Designing a minibinder against a Megasphaera PD-(D/E)XK nuclease domain protein

The target is a PD-(D/E)XK nuclease domain-containing protein from Megasphaera.

Target sequence: MFDDLLSGNGKAFSELLGGYLRDLVSVYDTANKESFYHGFVLGMTALFVSDYIIESNRESGYSRFDLAIIPKDVSKAGVIMEFKVASREADMAAKAKEALQQIEEREYVTEFRQRGIQRVWKYGIAFCGKKILAFQGPMC

Starting binder sequence: GYEEKKKKARKIAKELMKANPKFKKFSKEEYDQLENIFFEILLLYDDDDLKEGIKLVKFHIKLLLQ

In silico complex, binder last:
């Protein structure tokens, strides 16, 4: 699952997450809430705590990245993700683009560089119902 | 308030992990990081929705430990 994310293949990553999301949404009555989608992706990162540090930032005030995957081996790529919920499927692409633009505008890569990490994948991710759309930014 | 919400979420995360002995396979660092992940998930939910957050954490625990 996360090999695609870590190598910058956002389309393959989003398709794989979509499979898990479809199973969850059929069971949970919170599919339209940002907290559910954020928690869904955050929980999936539990699978690789051996090699990565996971940080989720949801403090009020200035928004920061929603999720960072920080490699313990600084020669490996990090990942920054920002999540948006679209009320309609037609709005998903705009929301994913908006999320990716937020990552670029706020210069979140500084956090990684302070840790010695030079390569960072950036993903803006939109959710609507059971669907996921991820837009990948350029490698830093 | 917010500090009380954090204490409650942390307590629940600890209890859910303590209930499953398979978590002993993780190092202390990994265990602490997992606890923080589950704690942060629970913090995403208000008290009215906390049961849904607990369900989601249980799903991730099952997936992680299968």
């Amino acid at each position: 699952m996360f090999d695609d994310l870590l190598s910058g293949n956002g389309k393959a990553f989003s398709e794989l997450l979509g499979g898990y999301l479809r199973d969850l949404v059929s069971v949970y009555d919170t599919a339209n809430k940002e907290s559910f989608y954020h928690g869904f992706v955050l929980g999936m990162t539990a699978l690789f705590v051996s090699d990565y540090i996971i940080e989720s930032n949801r403090e009020s005030g200035y928004s920061r990245f929603d999720l960072a995957i920080i490699p313990k081996d600084v020669s490996k790529a990090g990942v920054i993700m920002e999540f948006k919920v679209a009320s309609r499927e037609a709005d998903m692409a705009a929301k994913a683009k908006e999320a990716l633009q937020q990552i670029e505008e706020r210069e979140y890569v500084t956090e990684f560089r302070q840790r010695g990490i030079q390569r960072v994948w950036k993903y803006g991710i939109a959710f609507c119902g059971k669907k996921i759309l991820a837009f990948q930014g350029p490698m830093c | 308030g917010y500090e009380e919400k954090k204490k409650k979420a942390r307590k629940i995360a600890k209890e859910l992990m303590k209930a499953n002995p398979k978590f002993k396979k993780f190092s202390k660092e990994e265990y602490d990081q997992l606890e923080n992940i589950f704690f942060e998930i629970l913090l995403l939910y208000d008290d009215d929705d906390l049961k849904e957050g607990i369900k989601l954490v249980k799903f991730h625990i099952k997936l992680l430990l299968q």

Every structure and outcome here is a computed prediction, and none is a measurement.

Would D49E likely loosen the binder's hold on the target?

Result: Unlikely; the predicted hold stays about the same. Asp49, in the binder's fourth helix, forms a salt bridge with the target's Lys33. The longer glutamate keeps that bridge and also rests against the lysine, while the binder's Glu52 loses touch with target Thr30. The starting design remains the incumbent, the best design so far.

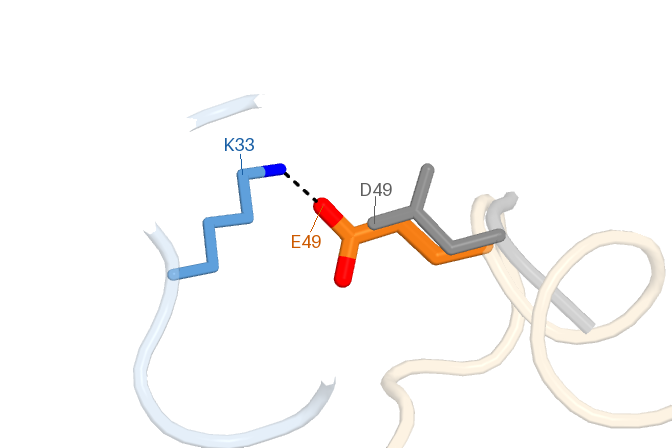
D49E beside target Lys33, with the old side chain in gray, the new one in orange and target residues in blue. Only one of the repeated predictions is pictured each time, with dashes for its possible hydrogen bonds; a bond that most other predictions lack is treated as absent in the text.

What does I37F do to predicted binding?

Result: Predicted binding becomes far weaker. Ile37, in the binder's third helix, sits against the target's Leu42, Ala46 and Ile54. With phenylalanine, the binder cannot be placed reliably on the target, so there are no new contacts to interpret. The ring may be too bulky for this hydrophobic patch.

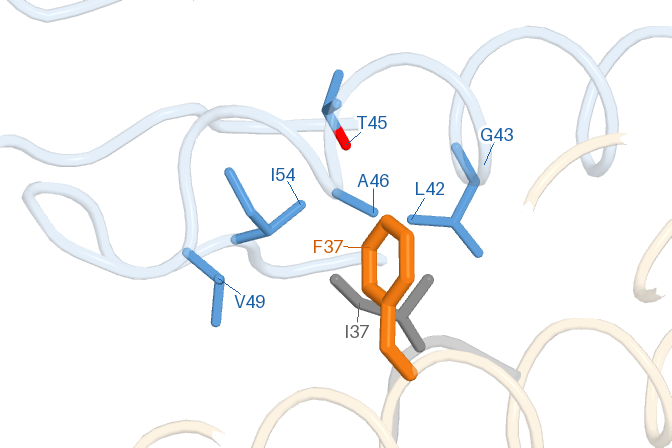
I37F with target Leu42, Ala46 and Ile54 among the surrounding residues.

Is the E30K variant predicted to bind more weakly than the incumbent, or more strongly?

Result: Probably neither. Glu30, in the third helix, lies against target Val49 and Ser50 and hydrogen-bonds to the serine. Lysine keeps only the valine contact, and small gains and losses appear elsewhere. Since even a charge reversal is tolerated, the bond to Ser50 seems dispensable.

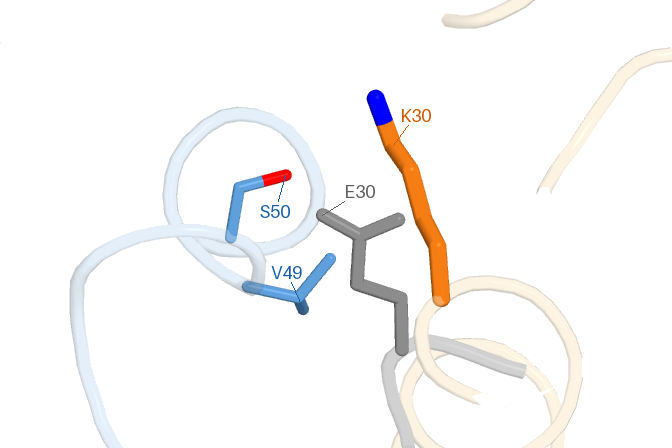
E30K next to target Val49 and Ser50.

Is L34M likely to compromise the binder's grip?

Result: No, the modelled grip is much the same. Leu34, also in the third helix, touches the target's Ala46 and Val49, whereas methionine reaches only Val49. A flexible hydrophobic side chain appears to be an adequate substitute.

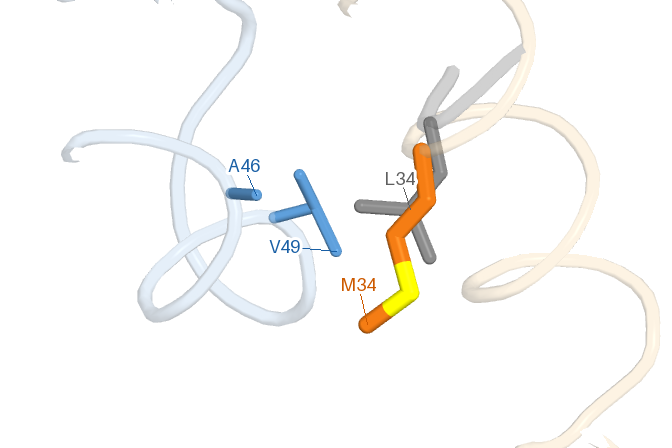
L34M with target Ala46 and Val49.

What consequence does E52K have for binding?

Result: Little or none is predicted. Glu52, in the fourth helix, rests on target Thr30. Lysine gives up that contact and puts a positive charge near the target's Lys33. Like charges repel, but a long side chain has room to move, which may limit the cost.

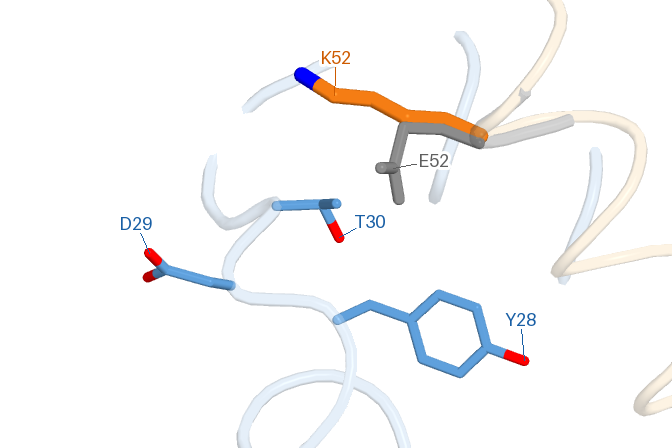
E52K near target Tyr28, Asp29 and Thr30.

Is the L56M variant expected to bind more or less tightly than the incumbent?

Result: About equally, by prediction. Leu56, in the fourth helix, nestles against Phe36, Gly39 and Phe40 of a target helix. Methionine preserves these contacts, as might be expected of a pliable, nonpolar side chain of similar size.

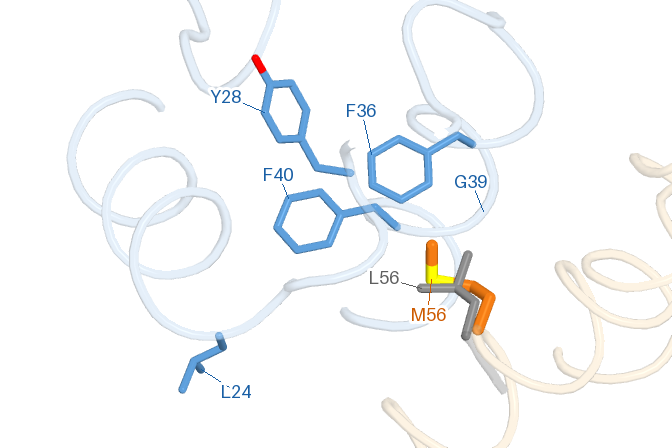
L56M against target Phe36, Gly39 and Phe40.

Would L64W likely weaken the hold on the target?

Result: Yes, the predicted hold weakens. Leu64, near the binder's C-terminus, meets target Ala46 and Leu47. Tryptophan keeps both and adds Met44, but the binder's Gln33 loses its hydrogen bond to the backbone of target Val49, and its Ile37 comes away from Ala46. The large ring may gain its extra contact by displacing the neighbouring binder helix.

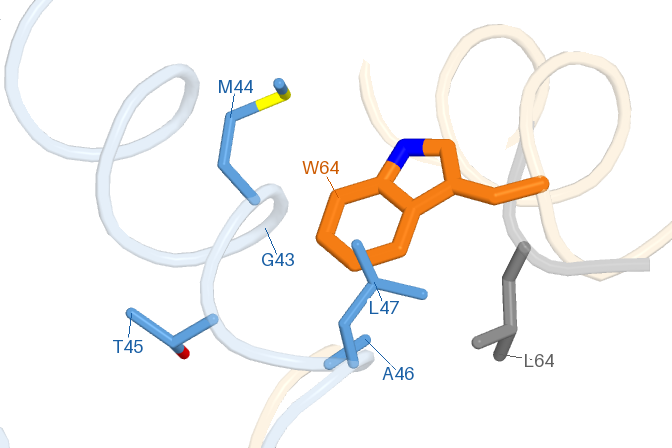
L64W with target Met44, Ala46 and Leu47.

How does Y45F affect modelled binding?

Result: Predicted binding becomes stronger, and this variant is the new incumbent. Tyr45, in the loop between the binder's third and fourth helices, touches target Ser35. Phenylalanine retains that contact and also reaches Phe36. The tyrosine hydroxyl has no evident hydrogen-bond partner on the target, so removing it plausibly lets a nonpolar side chain settle closer to the aromatic surface.

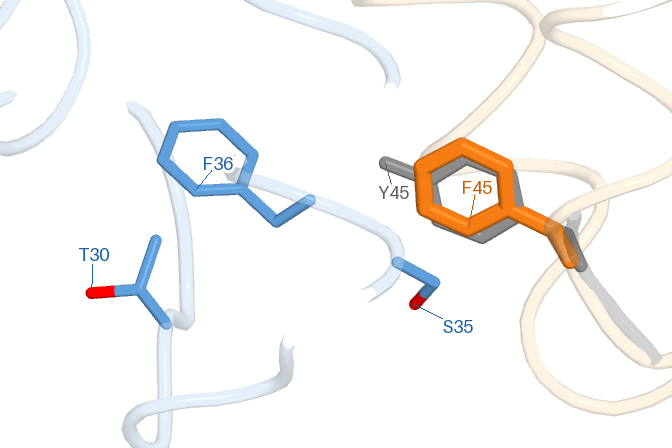
Y45F near target Thr30, Ser35 and Phe36.

With D49V added, is predicted binding weaker or stronger than the incumbent's?

Result: Probably neither. Valine cannot form the salt bridge to target Lys33 and makes no lasting contact of its own, although the binder's Glu52 now leans on target Tyr28. Together with the glutamate variant, this suggests that the bridge contributes little, as is common for charge pairs exposed to water.

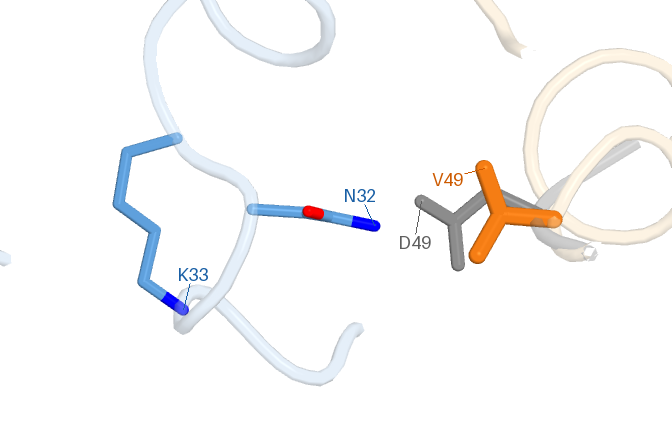
D49V beside target Asn32 and Lys33.

Would F45L be expected to undermine the binder's hold?

Result: Unlikely; the computed hold hardly changes. Leucine keeps the contact with target Phe36 and drops Ser35. Elsewhere some packing is lost, and the binder's Asp46 takes over from Asp49 as the partner of target Lys33. Nonpolar contact with Phe36 seems to matter more than having a ring. The incumbent keeps Phe45.

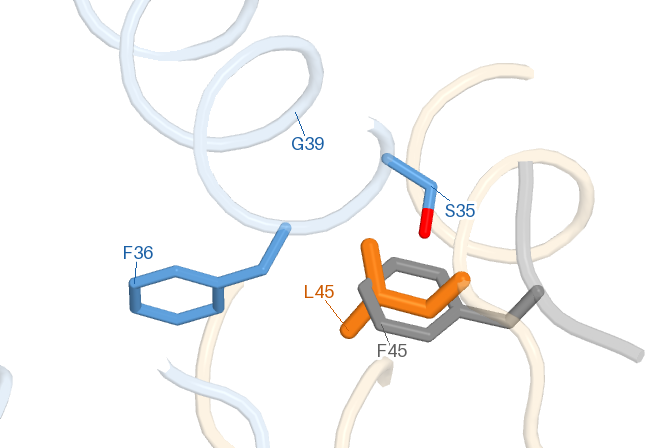
F45L with target Ser35, Phe36 and Gly39.

What follows for binding from L44T?

Result: Binding is predicted to weaken. Leu44, at the end of the third helix, covers target Ser35 and His38, while threonine reaches only Ser35. A new hydrogen bond from binder Gln33 to the backbone of target Ile54 does not make up the difference. The shorter, more polar replacement probably leaves His38 poorly covered.

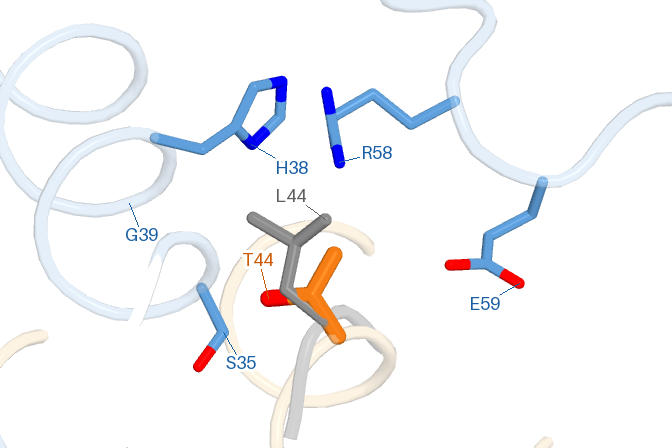
L44T with target Ser35, His38 and nearby residues.

Would the L56Y variant be expected to bind more weakly or more strongly than the incumbent?

Result: Much more weakly, the prediction says. Where leucine touches target Phe36, Gly39 and Phe40, tyrosine retains only Phe36. The binder's Leu44 also picks up target Arg58, hinting at a shifted fit. A rigid ring apparently cannot occupy the space that leucine and methionine share.

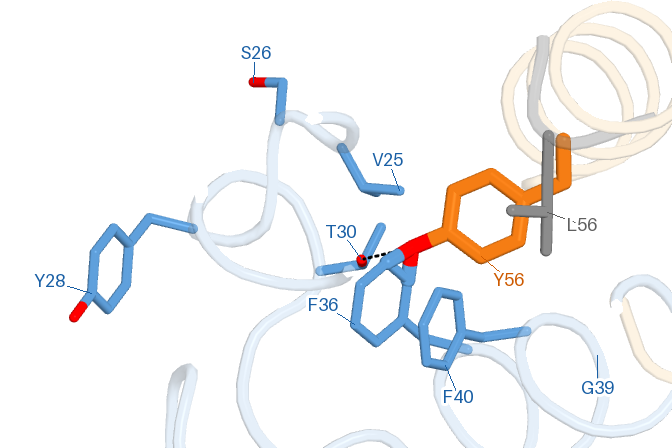
L56Y among target residues including Phe36, Gly39 and Phe40.

Would L34M likely compromise the hold now that the binder carries Phe45?

Result: Unlikely; the predicted hold is about the same. Methionine again keeps the contact with target Val49 and lets go of Ala46. The position looks equally tolerant in both backgrounds, and the incumbent retains leucine.

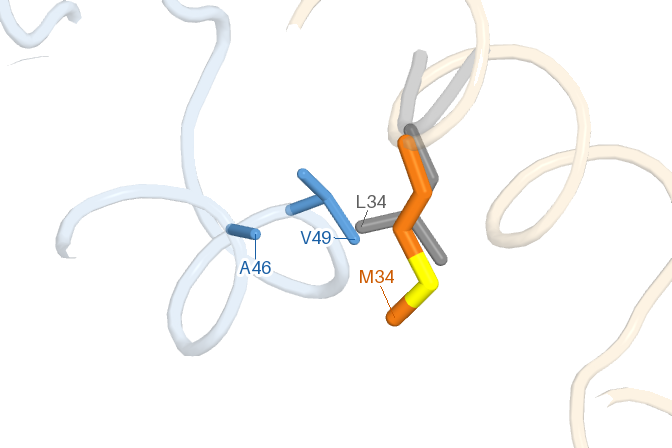
L34M in the Phe45 background, with target Ala46 and Val49.

What effect does H60R have on binding?

Result: Modelled binding becomes weaker. His60, in the fourth helix, lies against target Phe40, Gly43 and Met44 and hydrogen-bonds to the backbone of Phe40. Arginine bonds to the Gly43 backbone instead and loses Phe40, while the binder's Leu63 parts from Met44. A compact polar ring probably suits this largely nonpolar surface better than a long, charged chain.

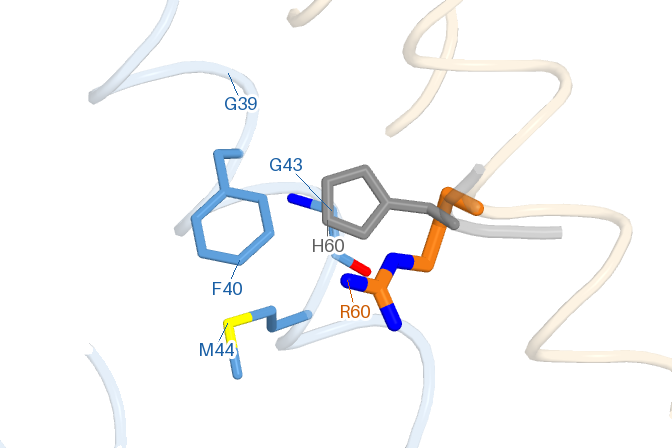
H60R with target Gly39, Phe40, Gly43 and Met44.

Compared with the incumbent, is the L56F variant predicted to bind less tightly or more?

Result: Far less tightly, by prediction. Phenylalanine keeps target Phe36, Gly39 and Phe40 and even adds Leu24 and Tyr28. However, binder Phe45 loses Phe36, and His60 loses its hydrogen bond to the Phe40 backbone. Both aromatic replacements fare badly, which points to ring size and shape rather than tyrosine's hydroxyl. A side chain can touch more of the target while spoiling its neighbours' fit.

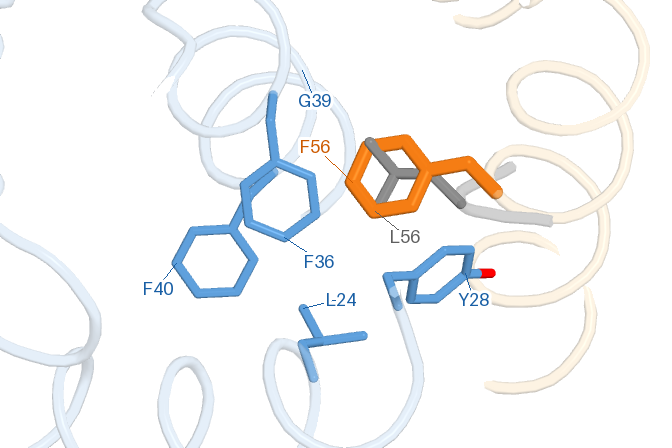
L56F with target Leu24, Tyr28, Phe36, Gly39 and Phe40.

Is E52L likely to loosen the binder's grip?

Result: No, the expected grip is essentially unchanged. In the incumbent, Glu52 only grazes target Tyr28 and Asp29. Leucine settles against Tyr28 and Phe36, yet this added hydrophobic contact brings no clear benefit, and the contacts do not reveal why.

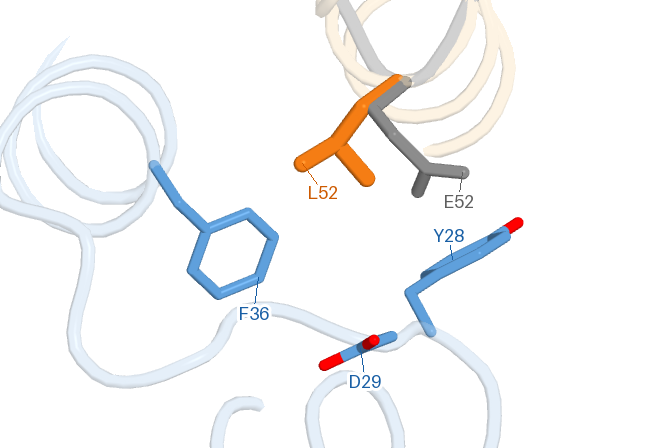
E52L near target Tyr28, Asp29 and Phe36.

What consequence does E52D have for binding?

Result: Predicted binding becomes stronger, and the incumbent now carries both Y45F and E52D. Instead of brushing the target loop, aspartate tucks against Tyr28, Asp29 and Thr30, hydrogen-bonding to the backbone of Asp29 and Thr30 and to the Thr30 side chain. Binder Phe45 and Asp49 also gain Thr30, and Lys55 gains target Val27. The shorter side chain seems to position its carboxylate for bonds that glutamate, lysine and leucine do not make, outweighing the like charge on Asp29.

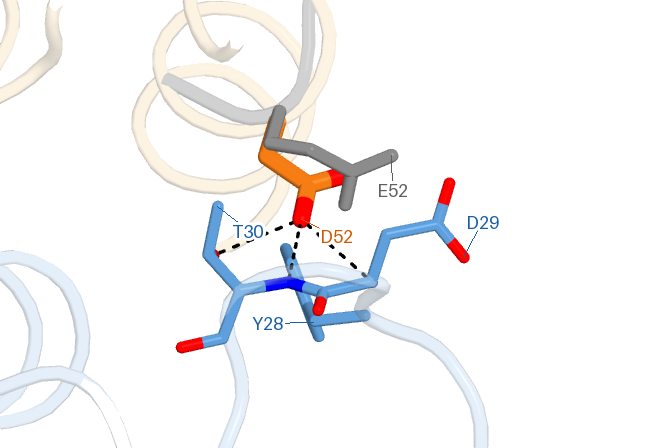
E52D with target Tyr28, Asp29 and Thr30.

Is the F45G variant predicted to bind more weakly or more strongly than the incumbent?

Result: More weakly, as modelled. Phe45 now spans target Thr30, Ser35 and Phe36, while glycine scarcely reaches Ser35. The binder's Leu44 also loses Ser35, and its Asp49 loses Thr30 and the bridge to Lys33. A sizeable side chain here probably both covers the target and steadies the binder's loop.

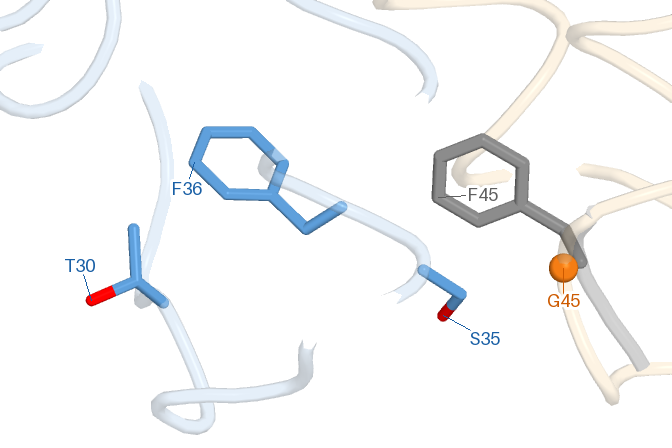
F45G with target Thr30, Ser35 and Phe36.

The best design overall carries Y45F and E52D. It is predicted to bind far better than the starting design, and its interface is modelled with confidence.

Final binder sequence: GYEEKKKKARKIAKELMKANPKFKKFSKEEYDQLENIFFEILLLFDDDDLKDGIKLVKFHIKLLLQ

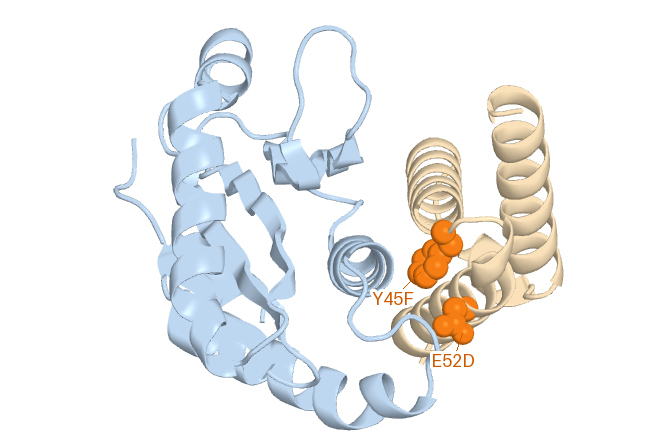
The final complex, with the target in pale blue, the binder in pale orange and the side chains that differ from the start as orange spheres.

The predictions favor a binder that fits closely around the target helix running from Ser35 to Leu47, using mostly medium-sized hydrophobic side chains. On the binder, that means isoleucine at 37, leucine at 44 and 64, and leucine or methionine at 56, with histidine at 60 to reach the target backbone. Position 45 does best with phenylalanine or leucine against target Phe36, and position 52 with a short aspartate that hydrogen-bonds to the target loop at Asp29 and Thr30. Binder positions 30, 34 and 49 tolerate the replacements tried.

The same predictions argue against large aromatic rings at 37, 56 and 64, against shrinking 44 to threonine or 45 to glycine, and against arginine at 60. They favor nonpolar packing that leaves neighbouring contacts intact, combined with well-placed hydrogen bonds to the target's backbone.